Mutations in a minibinder against a bacterial Roadblock/LAMTOR2 domain-containing protein

Target, Roadblock/LAMTOR2 domain-containing protein: MAKLDQLIREIQTELGADFLYMEVVGSDGLSIAGANLTSLDVAAVAARLTMVVKLAGKVADKLNLGEVEENLITVDKGYSLMHELGDGSYFVVLGLARDAALGVARMLMKDYSEQLWDAIPR

Starting minibinder: SSDFIEVRVLAEVVDEGVAIARRRAAEGDPEEAEEIIRKFMRLFDQFLDGEISFDEAVDRVRALVQ

Modelled complex:
Amino acid sequence: MAKLDQLIREIQTELGADFLYMEVVGSDGLSIAGANLTSLDVAAVAARLTMVVKLAGKVADKLNLGEVEENLITVDKGYSLMHELGDGSYFVVLGLARDAALGVARMLMKDYSEQLWDAIPR
Amino acid sequence: SSDFIEVRVLAEVVDEGVAIARRRAAEGDPEEAEEIIRKFMRLFDQFLDGEISFDEAVDRVRALVQ
Repeated sequence: MAKLDQLIREIQTELGADFLYMEVVGSDGLSIAGANLTSLDVAAVAARLTMVVKLAGKVADKLNLGEVEENLITVDKGYSLMHELGDGSYFVVLGLARDAALGVARMLMKDYSEQLWDAIPR
Repeated sequence: SSDFIEVRVLAEVVDEGVAIARRRAAEGDPEEAEEIIRKFMRLFDQFLDGEISFDEAVDRVRALVQ
């Protein structure tokens, strides 16, 4: 847990003003760690986006597209980037400002993915 | 097709249930709210995997929030 919190703080620092929230979410829909600079109810965000991730996985399976790595929701107020960890039993949701550089965020998710997965108590 | 409609309706039923569970957490029972959400996701998985029917999944989700 302390390592997971440290990794989240590192990502928050790298993103600076672009960072809105980050949650590490299990397939049970519950967040186990995160940071939130918004007024959002992150427990509701976690549960709701878990359904999005599960449905995307089912669609990819039905269409024989391979494993889902990322989901992205682009809205007026920003981005919600979801990145699967390890065997897909956990994912990250990363909330970003609308003017964020998605390439940087994607690079951070790639660079931190293994460390985040290894830091999950399981 | 009917599969898409059922998935969408079930997701909406679960979303309403999440709102209710979050209100219960705000009223001072956060562990019950977490357990209910965990059960929602199990039911959603079971439906997506074909283990239970649409009607059974809806009935069970609604029962959890009553």

All structures and binding outcomes described here were computed rather than measured.

Mutant 1. The binder's second helix received I37->L, R38->K and D45->G. I37 had rested against target L30, while R38 and D45 had formed salt bridges with target D28 and K54. The predicted effect on binding was strongly negative, and the starting design remained the running best. No reliable complex emerged. Glycine removes a charge and tends to destabilize helices, but the three mutations could not be judged separately.

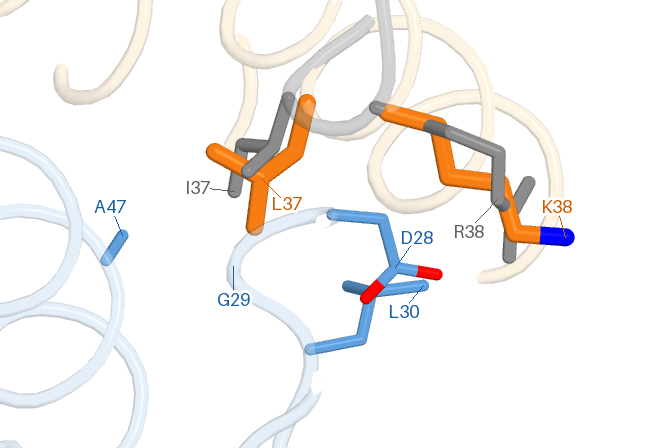
I37->L and R38->K near target D28, G29, L30 and A47, with old side chains in gray, new ones in orange and target residues in blue. Dashes in these pictures mark polar contacts in a single prediction; the description keeps to bonds found in a majority of the models.

Mutant 2. D3->L, early in the first helix, replaced an aspartate paired with target K62. For this variant, binding probably persisted about unchanged, and the mutation was not kept. Leucine found no lasting partner, and neighboring contacts shifted a little. The salt bridge appeared dispensable.

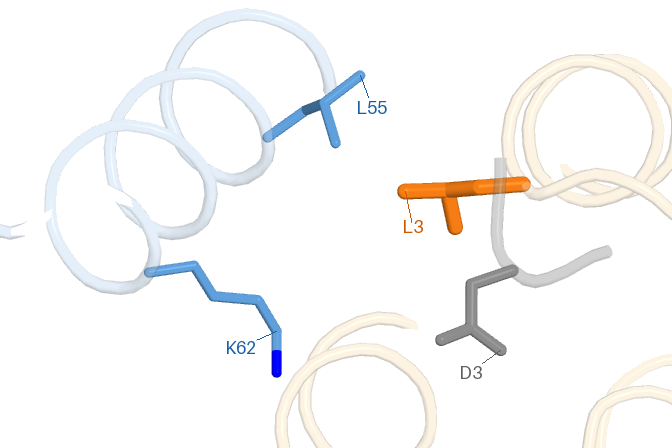
D3->L beside target L55 and K62.

Mutant 3. D15->E and V18->W altered the middle of the first helix, where D15 had paired with target R48 and V18 had lain against target A44 and A47. This binder was expected to bind less avidly than the running best and was set aside. Its placement was uncertain. Tryptophan may have been too bulky for a close approach to two alanines, although the longer acid could also have been responsible.

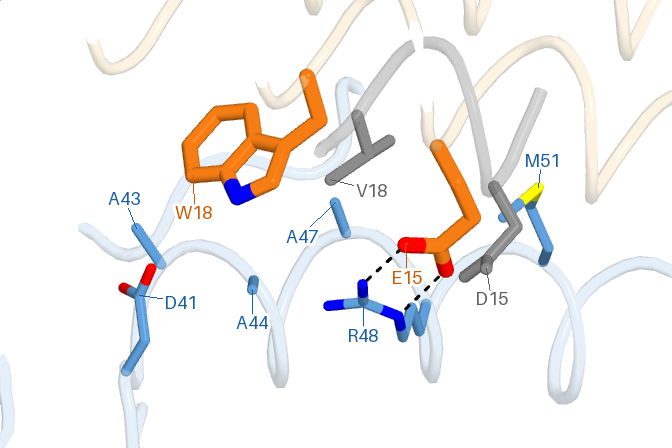
V18->W and D15->E near target A44, A47 and R48.

Mutant 4. D45->L removed the second-helix aspartate that lay against target K54 and paired with its charge. The computed effect on binding was strongly negative, and the mutation was discarded. The model could not settle on a bound arrangement. Leucine can touch a lysine's hydrocarbon stem but cannot complement its amino group, which suggested that the charge pairing mattered.

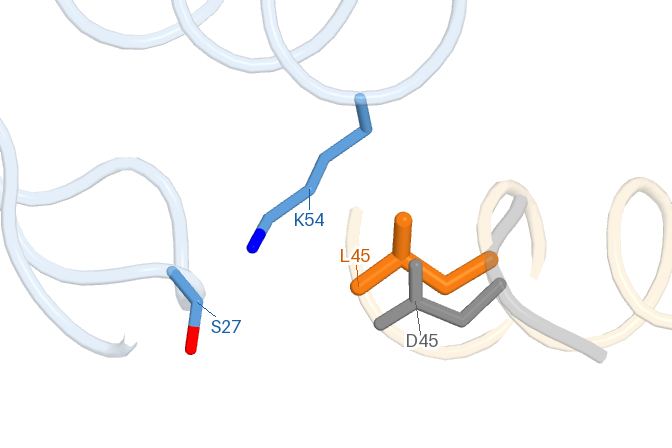
D45->L beside target S27 and K54.

Mutant 5. F44->I, L48->M and D49->N changed the end of the second helix. F44 had covered target M51 and K54, L48 had touched target K54 and made a backbone hydrogen bond to target K58, and D49 had grazed that same K58. For this variant, predicted binding deteriorated sharply, and it was dropped. No dependable complex was obtained. Losing an aromatic surface or an acid near the lysines could have contributed, but no mutation was isolated.

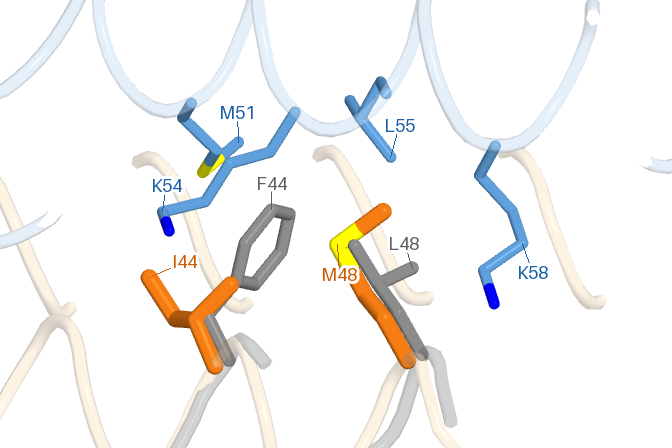
L48->M and F44->I near target M51, K54, L55 and K58.

Mutant 6. D15->G was combined with M41->F. D15 had paired with target R48, and M41, central in the second helix, had nestled among target D28, A47, T50, M51 and K54. This binder was expected to bind about as avidly as the running best, which stayed in place. Glycine only brushed target R48 and M51, while phenylalanine kept the methionine's partners and added target G29. The pocket seemed to admit a flat ring, though opposing effects of the two mutations might have canceled.

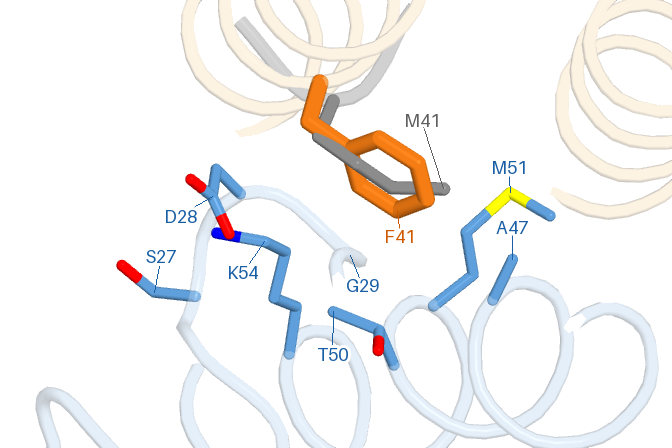
M41->F among target D28, G29, A47, T50, M51 and K54.

Mutant 7. M41->L alone replaced the methionine in the pocket between target D28 and the helix bearing A47 to K54. Its predicted effect on binding was negative, so methionine stayed. The complex could not be modelled with confidence. Hydrophobicity was apparently not enough, as the shorter, forked leucine may have fitted less well than flexible methionine or flat phenylalanine.

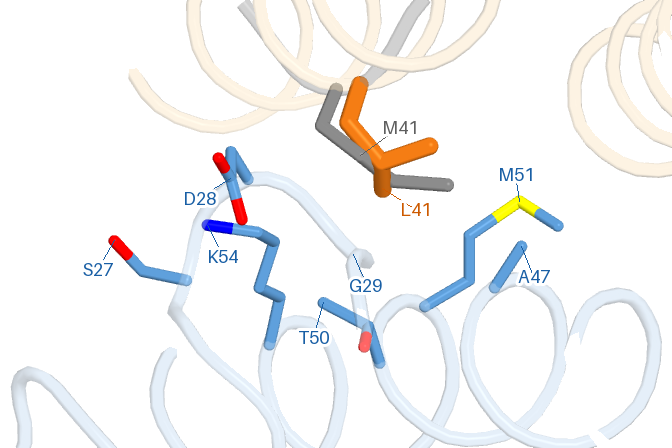
M41->L among target D28, A47, T50, M51 and K54.

Mutant 8. D3->F again removed the salt bridge to target K62. For this variant, binding probably improved, and it became the running best. The ring settled against target L55, and binder M41 gained contact with target G29. Phenylalanine plausibly reached a hydrophobic surface that the smaller leucine of mutant 2 could not hold.

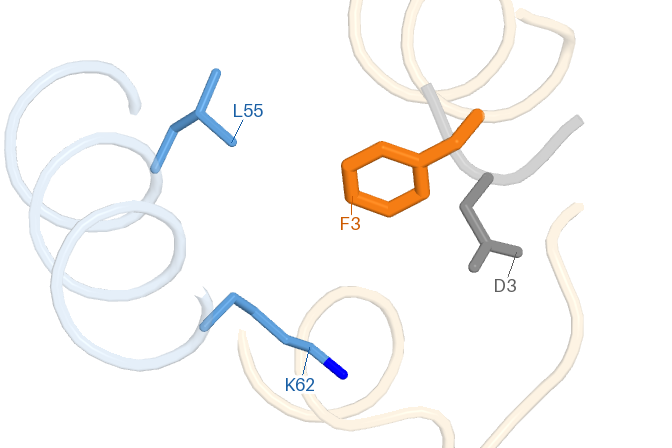
D3->F beside target L55 and K62.

Mutant 9. D15->E, this time alone, lengthened the acid paired with target R48. This binder was expected to bind less avidly than the running best and was not retained. Glutamate preserved both the contact and the salt bridge, so the contacts did not explain the decline.

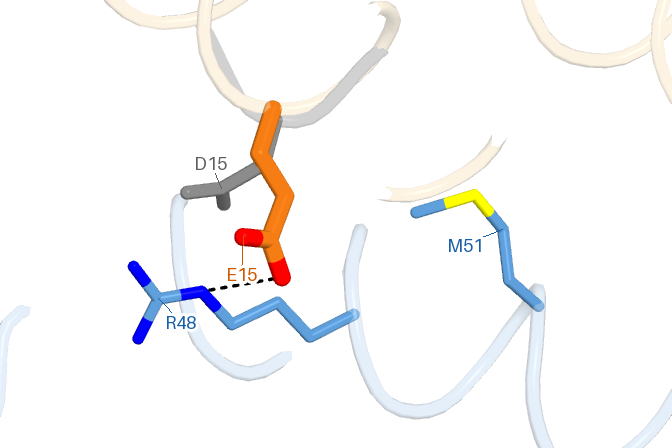
D15->E beside target R48 and M51.

Mutant 10. A19->D placed an acid one helical turn beyond binder D15, where alanine had made no persistent contact. The modelled effect on binding was negative, and the running best stood. D19 formed a salt bridge with target R48, while binder M41 lost contact with target G29. Two neighboring aspartates may have repelled each other while competing for one arginine.

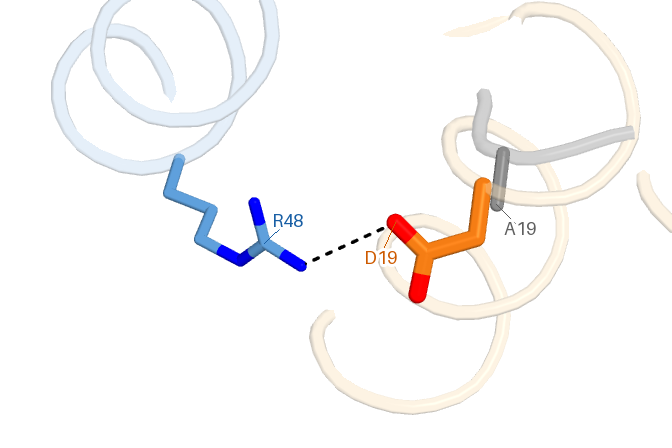
A19->D beside target R48.

Mutant 11. V14->I enlarged a first-helix side chain that rested on target M51. For this variant, binding probably improved, and it became the running best. Isoleucine touched the same methionine. Its extra carbon likely filled the space more snugly while preserving valine's branching next to the backbone.

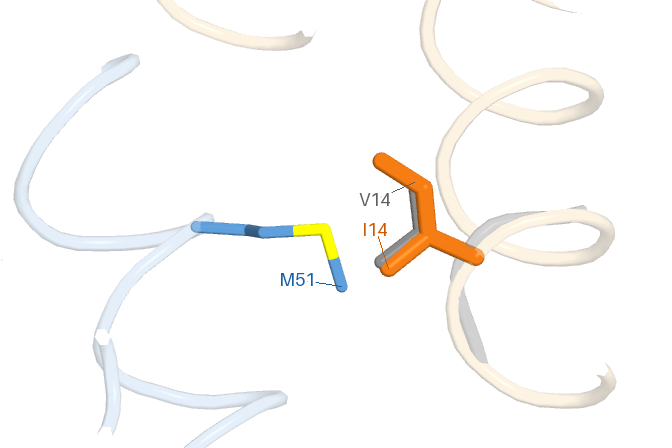
V14->I against target M51.

Mutant 12. F3->L, I37->R and L48->M changed three hydrophobic contacts. F3 had touched target L55, I37 target L30, and L48 target K54, L55 and K58. This binder was expected to bind far less avidly than the running best and was discarded. No trustworthy placement was found. Giving up the ring and setting a charge beside target L30 were both plausible costs, but their shares were unknown.

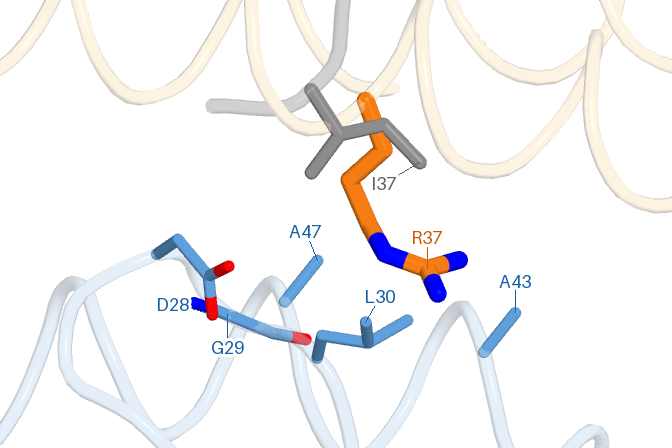
I37->R near target D28, G29, L30 and A47.

Mutant 13. D15->G and V18->A trimmed the first helix, and E34->K reversed a charge in the second. D15 had paired with target R48, V18 now only skimmed target A47, and E34 had leaned on target L30. The predicted effect on binding was positive, and all three were carried forward. G15 and A18 touched the target only lightly, and K34 kept the contact with target L30. Binder E12 and E16 formed salt bridges with target R48, and binder R22 met target A44. Smaller side chains may have let the helix settle closer, though no mutation could be credited alone.

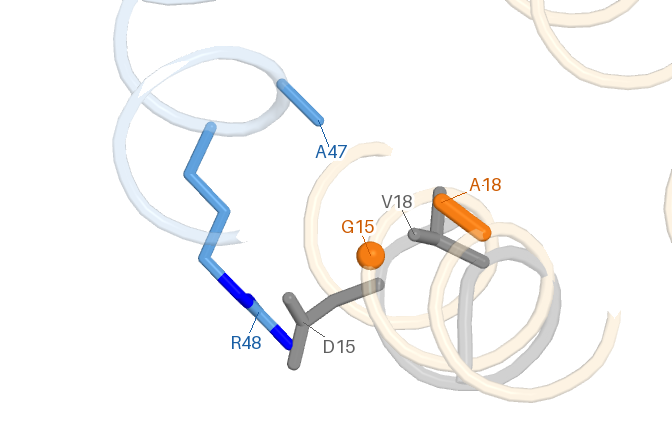
D15->G and V18->A near target A47 and R48.

Mutant 14. I14->M put an unbranched chain in place of the isoleucine against target M51. For this variant, predicted binding deteriorated greatly, so isoleucine stayed. Methionine still touched target M51, but binder E16 lost its salt bridge to target R48. This position seemed to prefer a compact, branched shape, and the longer chain may have nudged the helix out of place.

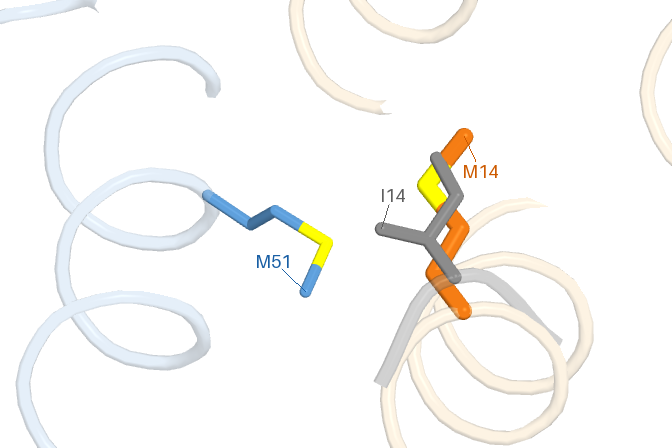
I14->M against target M51.

Mutant 15. E12->D shortened an acid paired with target R48, and A19->D again replaced an alanine with no regular partner. This binder was expected to bind more avidly than the running best, and both mutations were kept. D12 let go of the target, D19 paired with target R48, and the backbone of binder G15 hydrogen-bonded to that arginine. Binder R22 lost its bridge to target D41 and lay near the like charge of R48. Unlike in mutant 10, D19 had no aspartate at position 15 to compete with, which may explain the reversal, although E12->D could also have contributed.

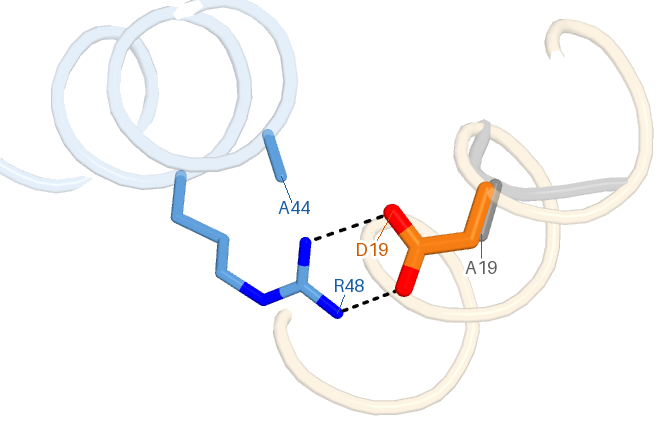
A19->D near target A44 and R48.

Mutant 16. I14->Y, E16->D and D45->S were combined. I14 had rested on target M51, E16 now only brushed target R48, and D45 had paired with target K54. The computed effect on binding was strongly negative, and none was kept. Y14 left target M51 and just reached target A47, D16 lost touch, and S45 offered target K54 only a hydrogen bond. Despite some new contacts elsewhere, binder G15 lost its bond to target R48. An oversized residue at 14 and a missing charge at 45 were likely causes, consistent with mutants 14 and 4.

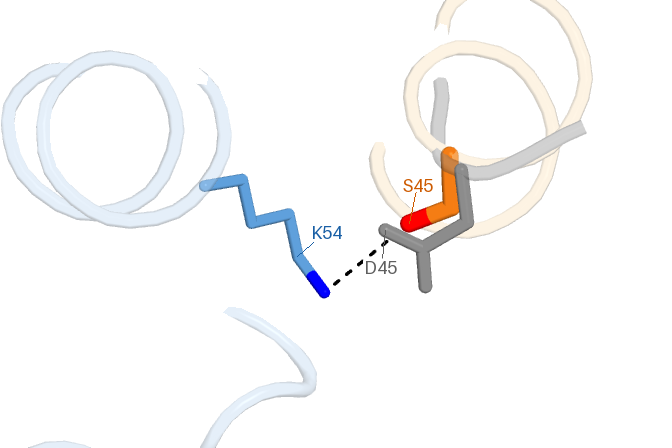
D45->S beside target K54.

Mutant 17. V7->G, D19->H and M41->Q replaced the valine against target L55, the acid paired with target R48 and the methionine in the central pocket. For this variant, predicted binding deteriorated sharply, and it was dropped. G7 hardly reached target L55, and H19 had no stable partner. Q41 hydrogen-bonded to target K54 and the backbone of target A47 but lost target M51. These bonds, and new contacts by binder F3 and F4, apparently could not offset the combined loss of hydrophobic packing and a salt bridge.

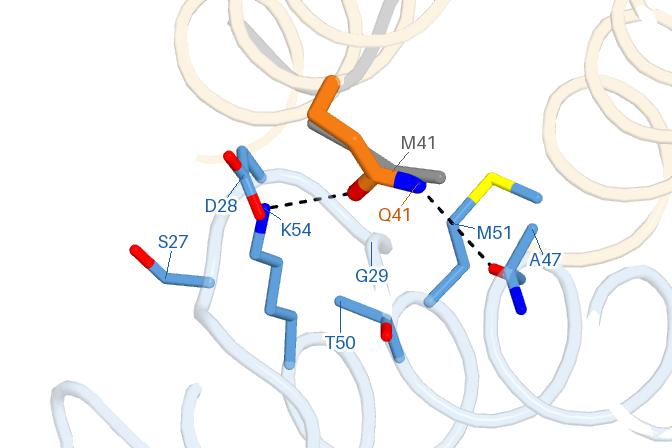
M41->Q among target D28, G29, A47, T50, M51 and K54.

Mutant 18. I37->M replaced the second-helix isoleucine against target L30. This binder was expected to bind about as avidly as the running best, which was retained. Methionine touched target G29 and A47 as well as L30. The wider reach brought no predicted gain, perhaps because ordering a flexible chain has a cost.

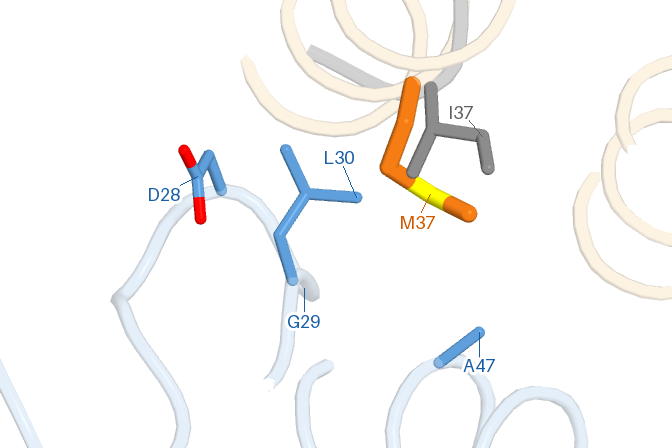
I37->M near target G29, L30 and A47.

The overall best was mutant 15, carrying D3->F, E12->D, V14->I, D15->G, V18->A, A19->D and E34->K. Its interface was modelled with confidence, and its predicted binding was far better than that of the starting design.

Final minibinder: SSFFIEVRVLADVIGEGADIARRRAAEGDPEEAKEIIRKFMRLFDQFLDGEISFDEAVDRVRALVQ

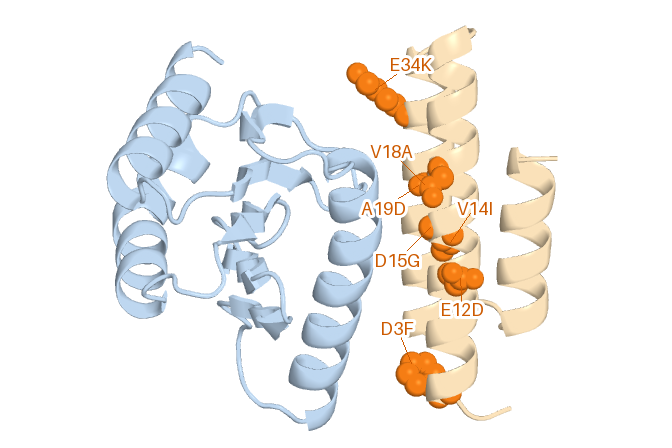
The final complex, with the target in pale blue, the binder in pale orange and side chains that differ from the start as orange spheres.

The predictions favored a well-fitted hydrophobic center. Binder A11, I14, M41 and F44 surrounded target M51, while F3, V7 and L48 covered target L55. Position 3 did best with an aromatic ring and position 14 with compact, branched isoleucine. Position 41 suited methionine, and possibly phenylalanine, while position 37 accepted isoleucine or methionine against target L30.

Around this center, the favored design paired binder D45 with target K54, D49 with target K58, and R38 with target D28, with the clearest evidence for the acid at 45. Facing target A47 and R48, the predictions favored small residues at 15 and 18 together with aspartate at 19. They disfavored removing the charge at 45, leucine at 41, long or bulky residues at 14, glutamate at 15, and aspartates at both 15 and 19. An added contact or salt bridge did not by itself ensure better predicted binding.